# Side-chain requirements at a minibinder interface with flavodoxin

The target was a flavodoxin from Veillonellaceae, one of a family of small flavin-containing electron carriers. Its binding site consisted of an exposed β-strand and the helices and loops on either side. All structures and binding outcomes described here were computed, and none was measured experimentally.

Target sequence: MKTIVVYSSYTGKTKGIAEAVAKGIGENISCVSLDEIPTDIASYDCVFFGCYIESGFIDGRSQEVLKTLTNKKIALFVTMWIGPYSDDIAKRLRRIVEFLPQGCQIVGTYITPVDDAAGDQQEREHRLAADFAANTMHRLLSTT

Starting minibinder sequence: MKELINALIPEKDGKKVFRIWEDGKVTVTVKTLDGKELSKEEYEMDEEKAFAFFDEQAKEALQ

In silico complex, binder last:
């Protein structure tokens, strides 16, 4: 399962989570921003895609890249604003899934709040990002 | 039958994994940080209720 991590550099938080995701996948996993997409991206089977939603939908550059990722297994890690009156969190996720190009399969999603975390909270978010990635890879490599 | 949501949400002492299917099946699995399953609940809801349930749980966990 040839795997890469791609993340939006719109906020620094998504980069930190992306690096933890790459560690959870394994050794020597490429972790690149949207401006660093390798020319051989078509050869990858699985893309861990990191994006962020402050309001509405993911940014236009993330949309441009996602549209090129045909026939991929895609795992999402999404940083989003979540307040006490939010009523569309599931719909935000479904909108991303429905946006994906032909042949894609969502294989899991990891959600964190947009607020900057420090100390123990940041450590937990990064640990869970690595755990999410390891469990997703295990599931993809399983024959059952 | 299509899976609509498969999402991991961090909590203070662990994580929740939500799965929602097109046929109205909903599962919520609570695990420790180390991945030990503490509970698994199954529900049957229409899609609108399932999404609302997910939203309330995500708000509670992520605030």

The binder had 63 residues, so every higher residue number below belongs to the target. Initially, its first strand paired with target T109 and I111, its helix lay against target I89 and A90, and its second strand and a loop met target L128. Each candidate was made from, and compared with, the best design so far, called the current lead.

## The paired strand and its flanks

The modelled interface deteriorated sharply with L8G. Binder L8 had formed backbone hydrogen bonds with target T109 and I111 while resting against Y110 and F132, and with glycine no reliable pose emerged. Glycine probably removed hydrophobic support and loosened the pairing strand.

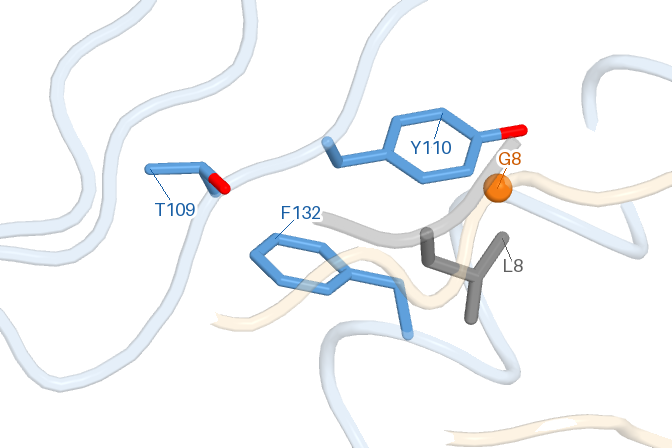
L8G beside target T109, Y110 and F132, with the old side chain in gray, the new in orange and target residues in blue. The close-ups each come from a single predicted structure, whose polar contacts are dashed; the text counts only contacts that most of the models share.

A58W, in the binder helix, was strongly disfavored by the calculation. Alanine had only grazed target I89, whereas tryptophan reached I82, I89, I111 and P113. Binder L4 and I5 meanwhile lost contacts with target R94, suggesting that the large ring disturbed the binder's seating.

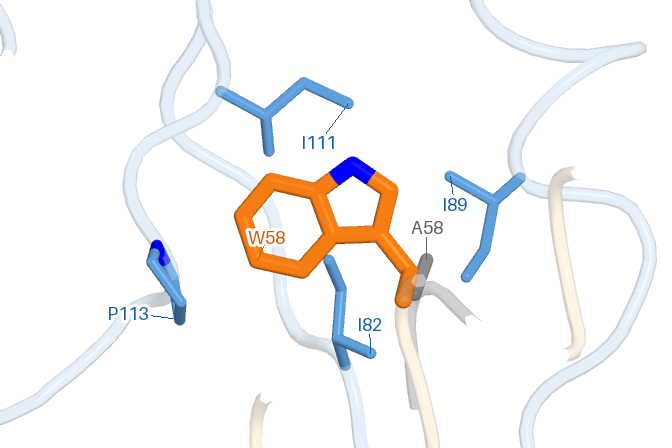
A58W among target I82, I89, I111 and P113.

Together, L8I and L33W were predicted to destabilize the complex greatly. Isoleucine kept the contacts of L8, and tryptophan at loop position 33 touched target R124 as well as L128, but the salt bridge from binder D34 to target R127 disappeared. Either altered branching in the strand or bulk in the loop could have been responsible.

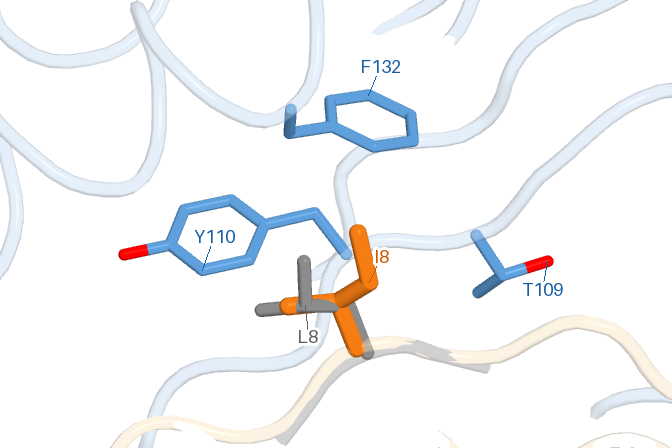
L8I beside target T109, Y110 and F132.

Predicted affinity fell with P10I. Proline had lain against target Y110, whereas isoleucine met L128 in a different pose. The compact, rigid ring may have helped to position the first strand.

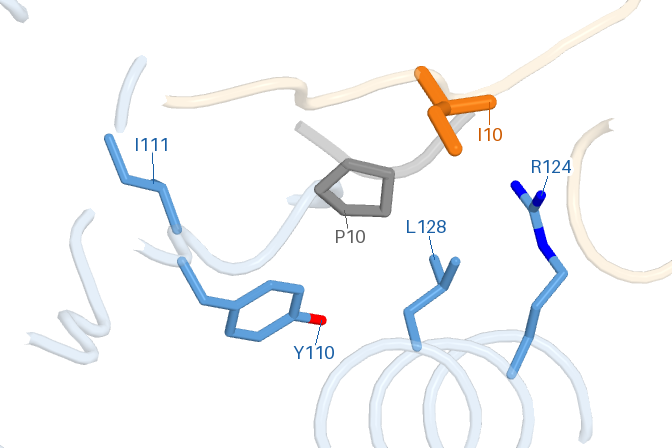
P10I with target Y110, I111, R124 and L128.

## The binder helix and its surroundings

The candidate carrying F54E and K59D was heavily disfavored by the calculation. Binder F54 had covered target I89, A90 and L93, while K59 had lain along I82 and S86 and hydrogen-bonded to the S86 backbone. No dependable pose remained. Carboxylates would plausibly suit neither the hydrophobic patch nor the acidic loop nearby, although the edits were not tested separately.

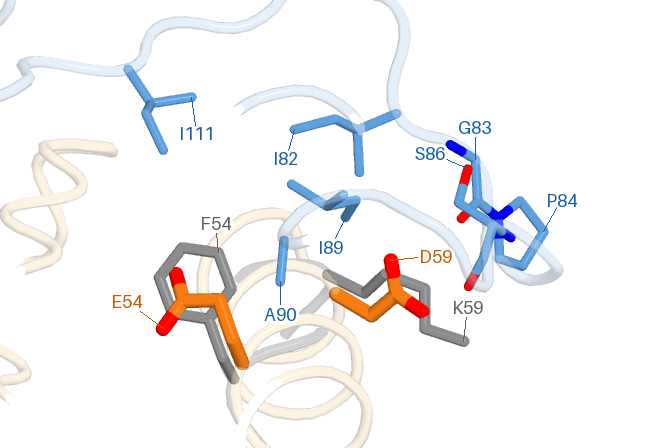
F54E and K59D laid onto the earlier pose, near target I82, S86, I89 and A90.

Q63F left predicted affinity essentially unchanged and was not retained. The terminal glutamine had brushed target I82, G83 and P84, and phenylalanine sat more closely against them. Extra packing at this chain end apparently counted for little.

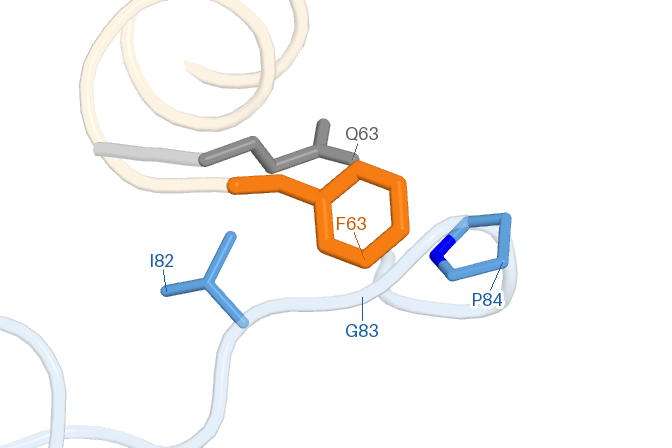
Q63F beside target I82, G83 and P84.

With L4Q, F54L and D55Y combined, the modelled interface deteriorated. In an altered pose, binder residue 4 left target R94 for T109 and R139, and L54 made no lasting contact. Binder D55 had hydrogen-bonded to the backbone of target D88, I89 and A90, whereas tyrosine leaned on M80, I89, I111 and P113. The new contacts seemingly failed to replace the old, but no single edit could be blamed.

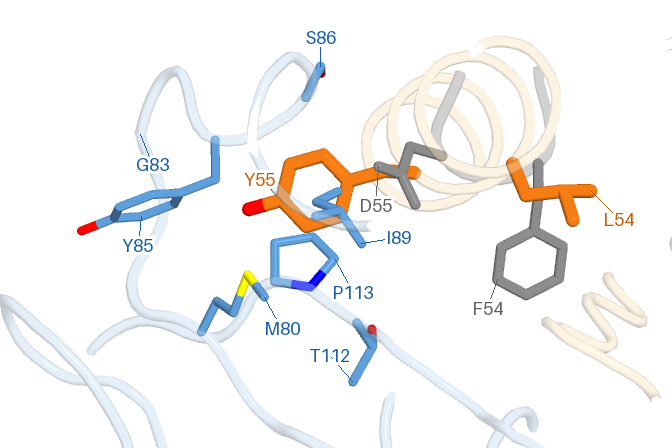
D55Y and F54L near target M80, I89 and P113, with the old binder laid onto the new pose.

Predicted affinity rose with V30T and E56K, and this candidate became the current lead. Neither position, in the third strand and helix respectively, touched the target consistently before or after. Elsewhere, binder I9 gained contact with target I111, and binder K59 reached I89 and formed a salt bridge with D88. Target R94 lost both its contacts with binder L4 and its proximity to the like-charged K2. The benefit was presumably indirect and could not be assigned to either edit.

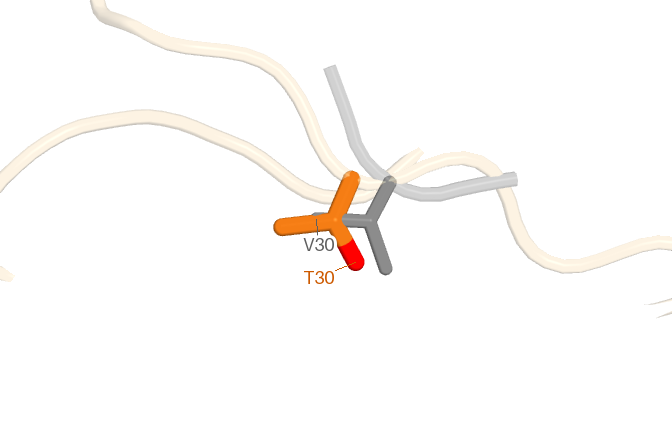
V30T, with no target residue close enough to be drawn.

D55L was predicted to destabilize the complex severely. Despite lying near the like-charged target D88, aspartate had accepted backbone hydrogen bonds from I89 and A90, and leucine gave no reliable pose. The carboxylate probably capped the start of that target helix, where exposed amide groups need an acceptor that a leucine side chain cannot supply.

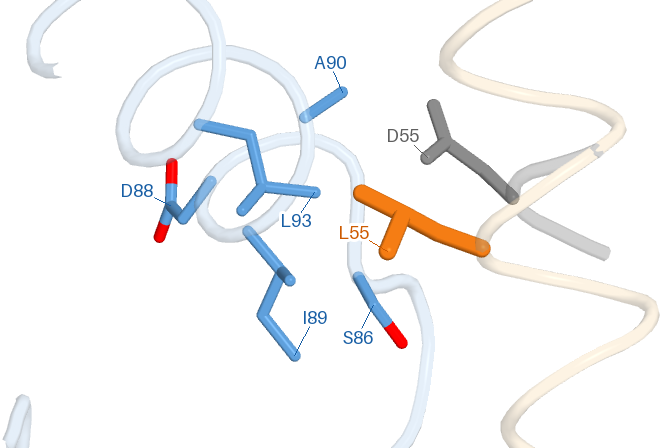
D55L near target D88, I89 and A90.

## The binder sheet against target Y110, L128 and F132

The calculation strongly disfavored the combination of L8H, P10Y and G14F. Histidine kept target T109 and F132 but lost the I111 backbone bond and the Y110 contact. Tyrosine retained Y110 and added L128 and a hydrogen bond to D131, while binder F14 found no regular partner where glycine had skimmed L128. Weakened strand pairing may have outweighed the additions.

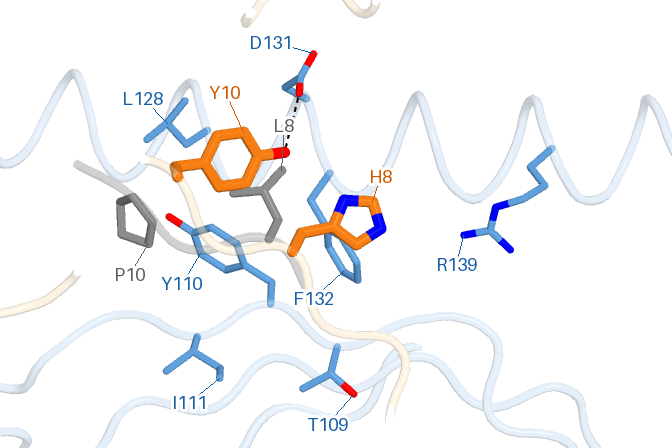
L8H and P10Y with target T109, Y110, I111, L128, D131 and F132.

N6L, L8Q and E22D together caused a steep fall in predicted affinity. Binder residue 6 stayed paired with target T109 and added contact with G108, glutamine preserved the partners of L8, and residue 22 remained off the interface. However, binder I9 lost target I111, and binder L33 lost R124 and R127. A polar amide against the target's aromatic rings was one plausible cost.

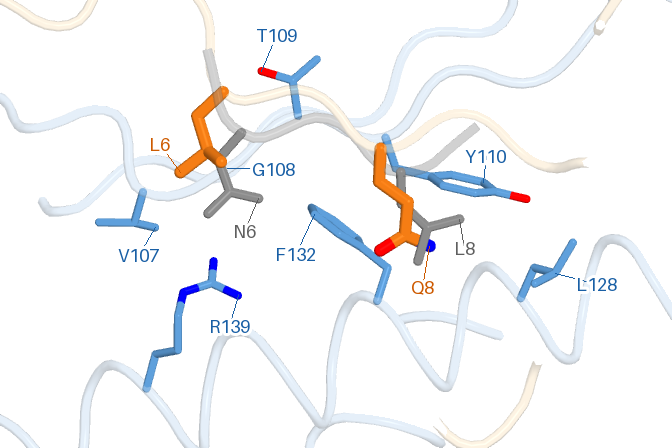
L8Q and N6L beside target G108, T109, Y110 and F132.

L8F alone made the modelled interface deteriorate. Phenylalanine kept the backbone bonds and aromatic neighbours of leucine and also reached target N135, so the contacts did not explain the result. Leucine may simply have fitted better.

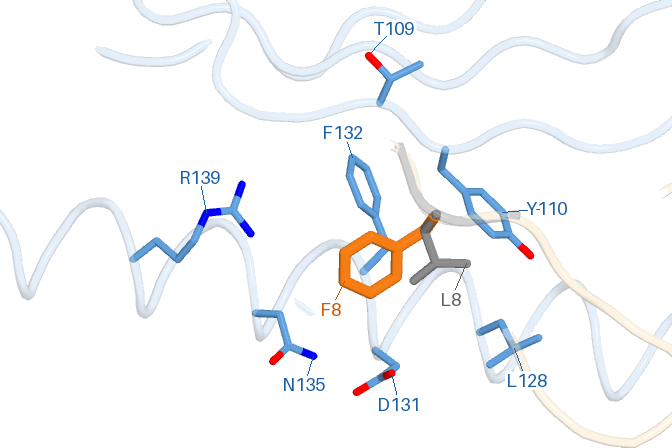
L8F with target T109, Y110, F132 and N135.

K15V, in the second strand, lowered predicted affinity. Lysine had rested on target L128 and formed a salt bridge with D131, whereas valine scarcely reached L128. Either loss could have contributed.

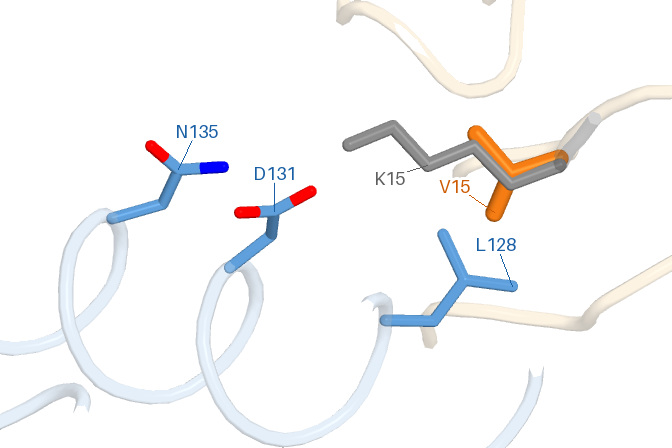
K15V near target L128, D131 and N135.

## The helix face and the sheet

A candidate combining K15S, E47V and F54L was favored by the calculation and became the current lead. Serine kept contact with target L128 without the D131 salt bridge, suggesting that the bridge was dispensable. Binder residue 47 had no persistent target contact in either form, and L54 gave up the hydrophobic contacts of phenylalanine. Binder I5 gained target L93 and binder P10 gained I111 and L128, although D55, K59 and L62 in the helix lost some contacts. These mixed changes did not reveal which edit helped.

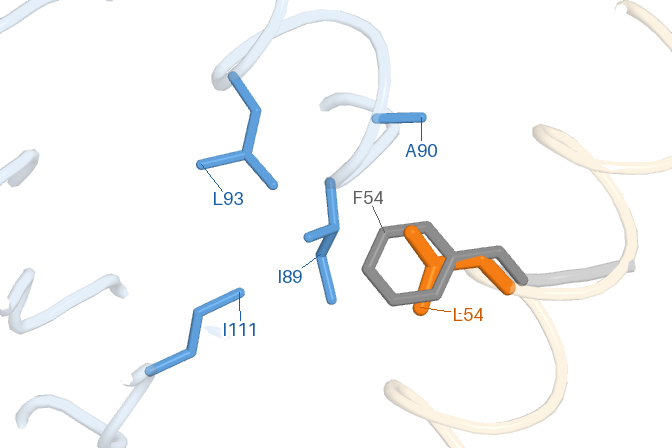
F54L facing target I89, A90, L93 and I111.

Predicted affinity dropped sharply with P10L, F51M and A58W. Binder residue 10 moved from target Y110, I111 and L128 to R94 and I106, while residue 51 moved from A90 and R94 to L128, D131 and F132. Tryptophan lay along target I106 to T109 and against R139. This rearrangement suggested that the original pose could not accommodate the combined edits.

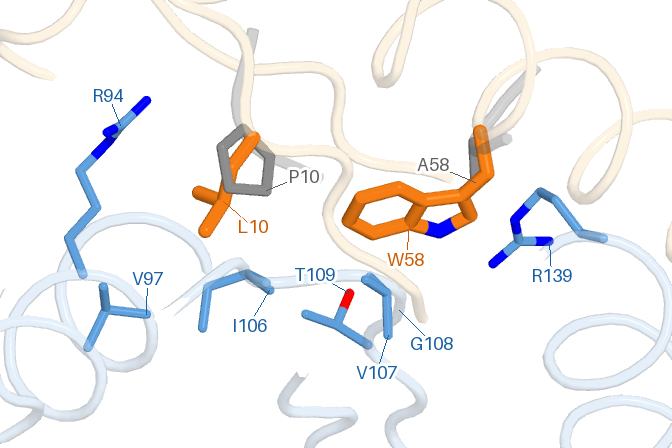
P10L and A58W near target R94, I106, T109 and R139, with the old binder laid onto the new pose.

The reversion L54F was predicted to stabilize the complex and was kept. Where leucine had lacked a stable partner, phenylalanine again covered target I89, A90 and L93. Binder D55 also regained its hydrogen bond to the A90 backbone, although binder P10 lost I111 and L128. The larger ring appeared to span a gap that leucine could not, implying that the earlier gain had come from K15S, E47V or both.

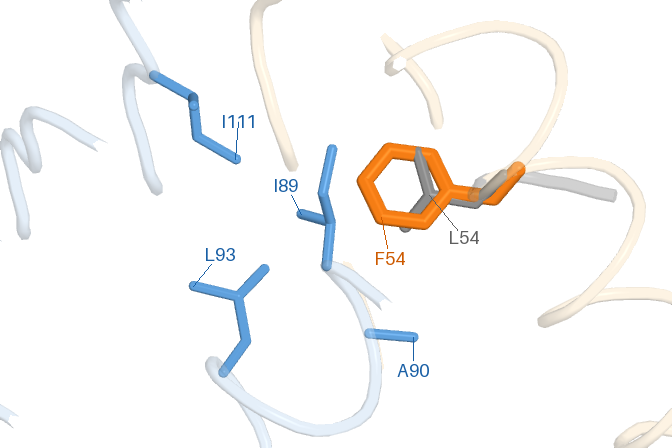
L54F facing target I89, A90, L93 and I111.

## The complete interface

This last candidate was the best overall, with a modelled interface greatly improved over the start. It carried K15S, V30T, E47V and E56K.

Final minibinder sequence: MKELINALIPEKDGSKVFRIWEDGKVTVTTKTLDGKELSKEEYEMDVEKAFAFFDKQAKEALQ

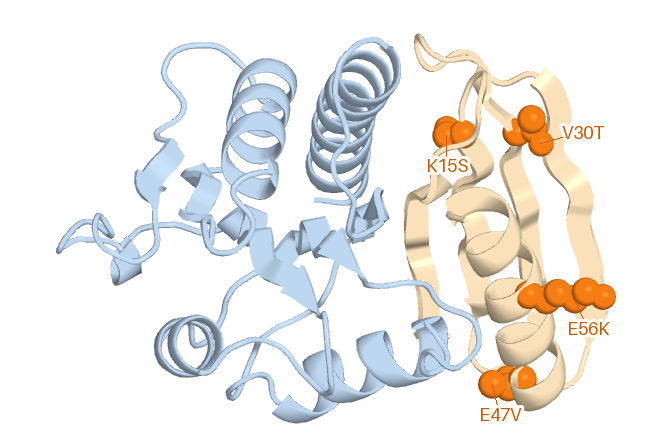
The final complex, with the target in pale blue, the binder in pale orange and side chains differing from the start as orange spheres.

The predictions favored a binder strand paired with target T109 and I111, with leucine at position 8 against Y110 and F132 and proline at 10 against Y110. On the binder helix, they favored phenylalanine at 54 over target I89, A90 and L93, aspartate at 55 to accept backbone hydrogen bonds, and a small residue at 58. Evidence for lysine at 59 and for the four retained edits came only from combinations.

The calculations argued against glycine, aromatic and probably polar residues at binder position 8, as well as isoleucine at 10, valine at 15, a hydrophobic residue at 55 and tryptophan at 58. Enlarging a side chain merely to touch more of the target was generally not rewarded, and the favored designs preserved strand pairing and helix capping together.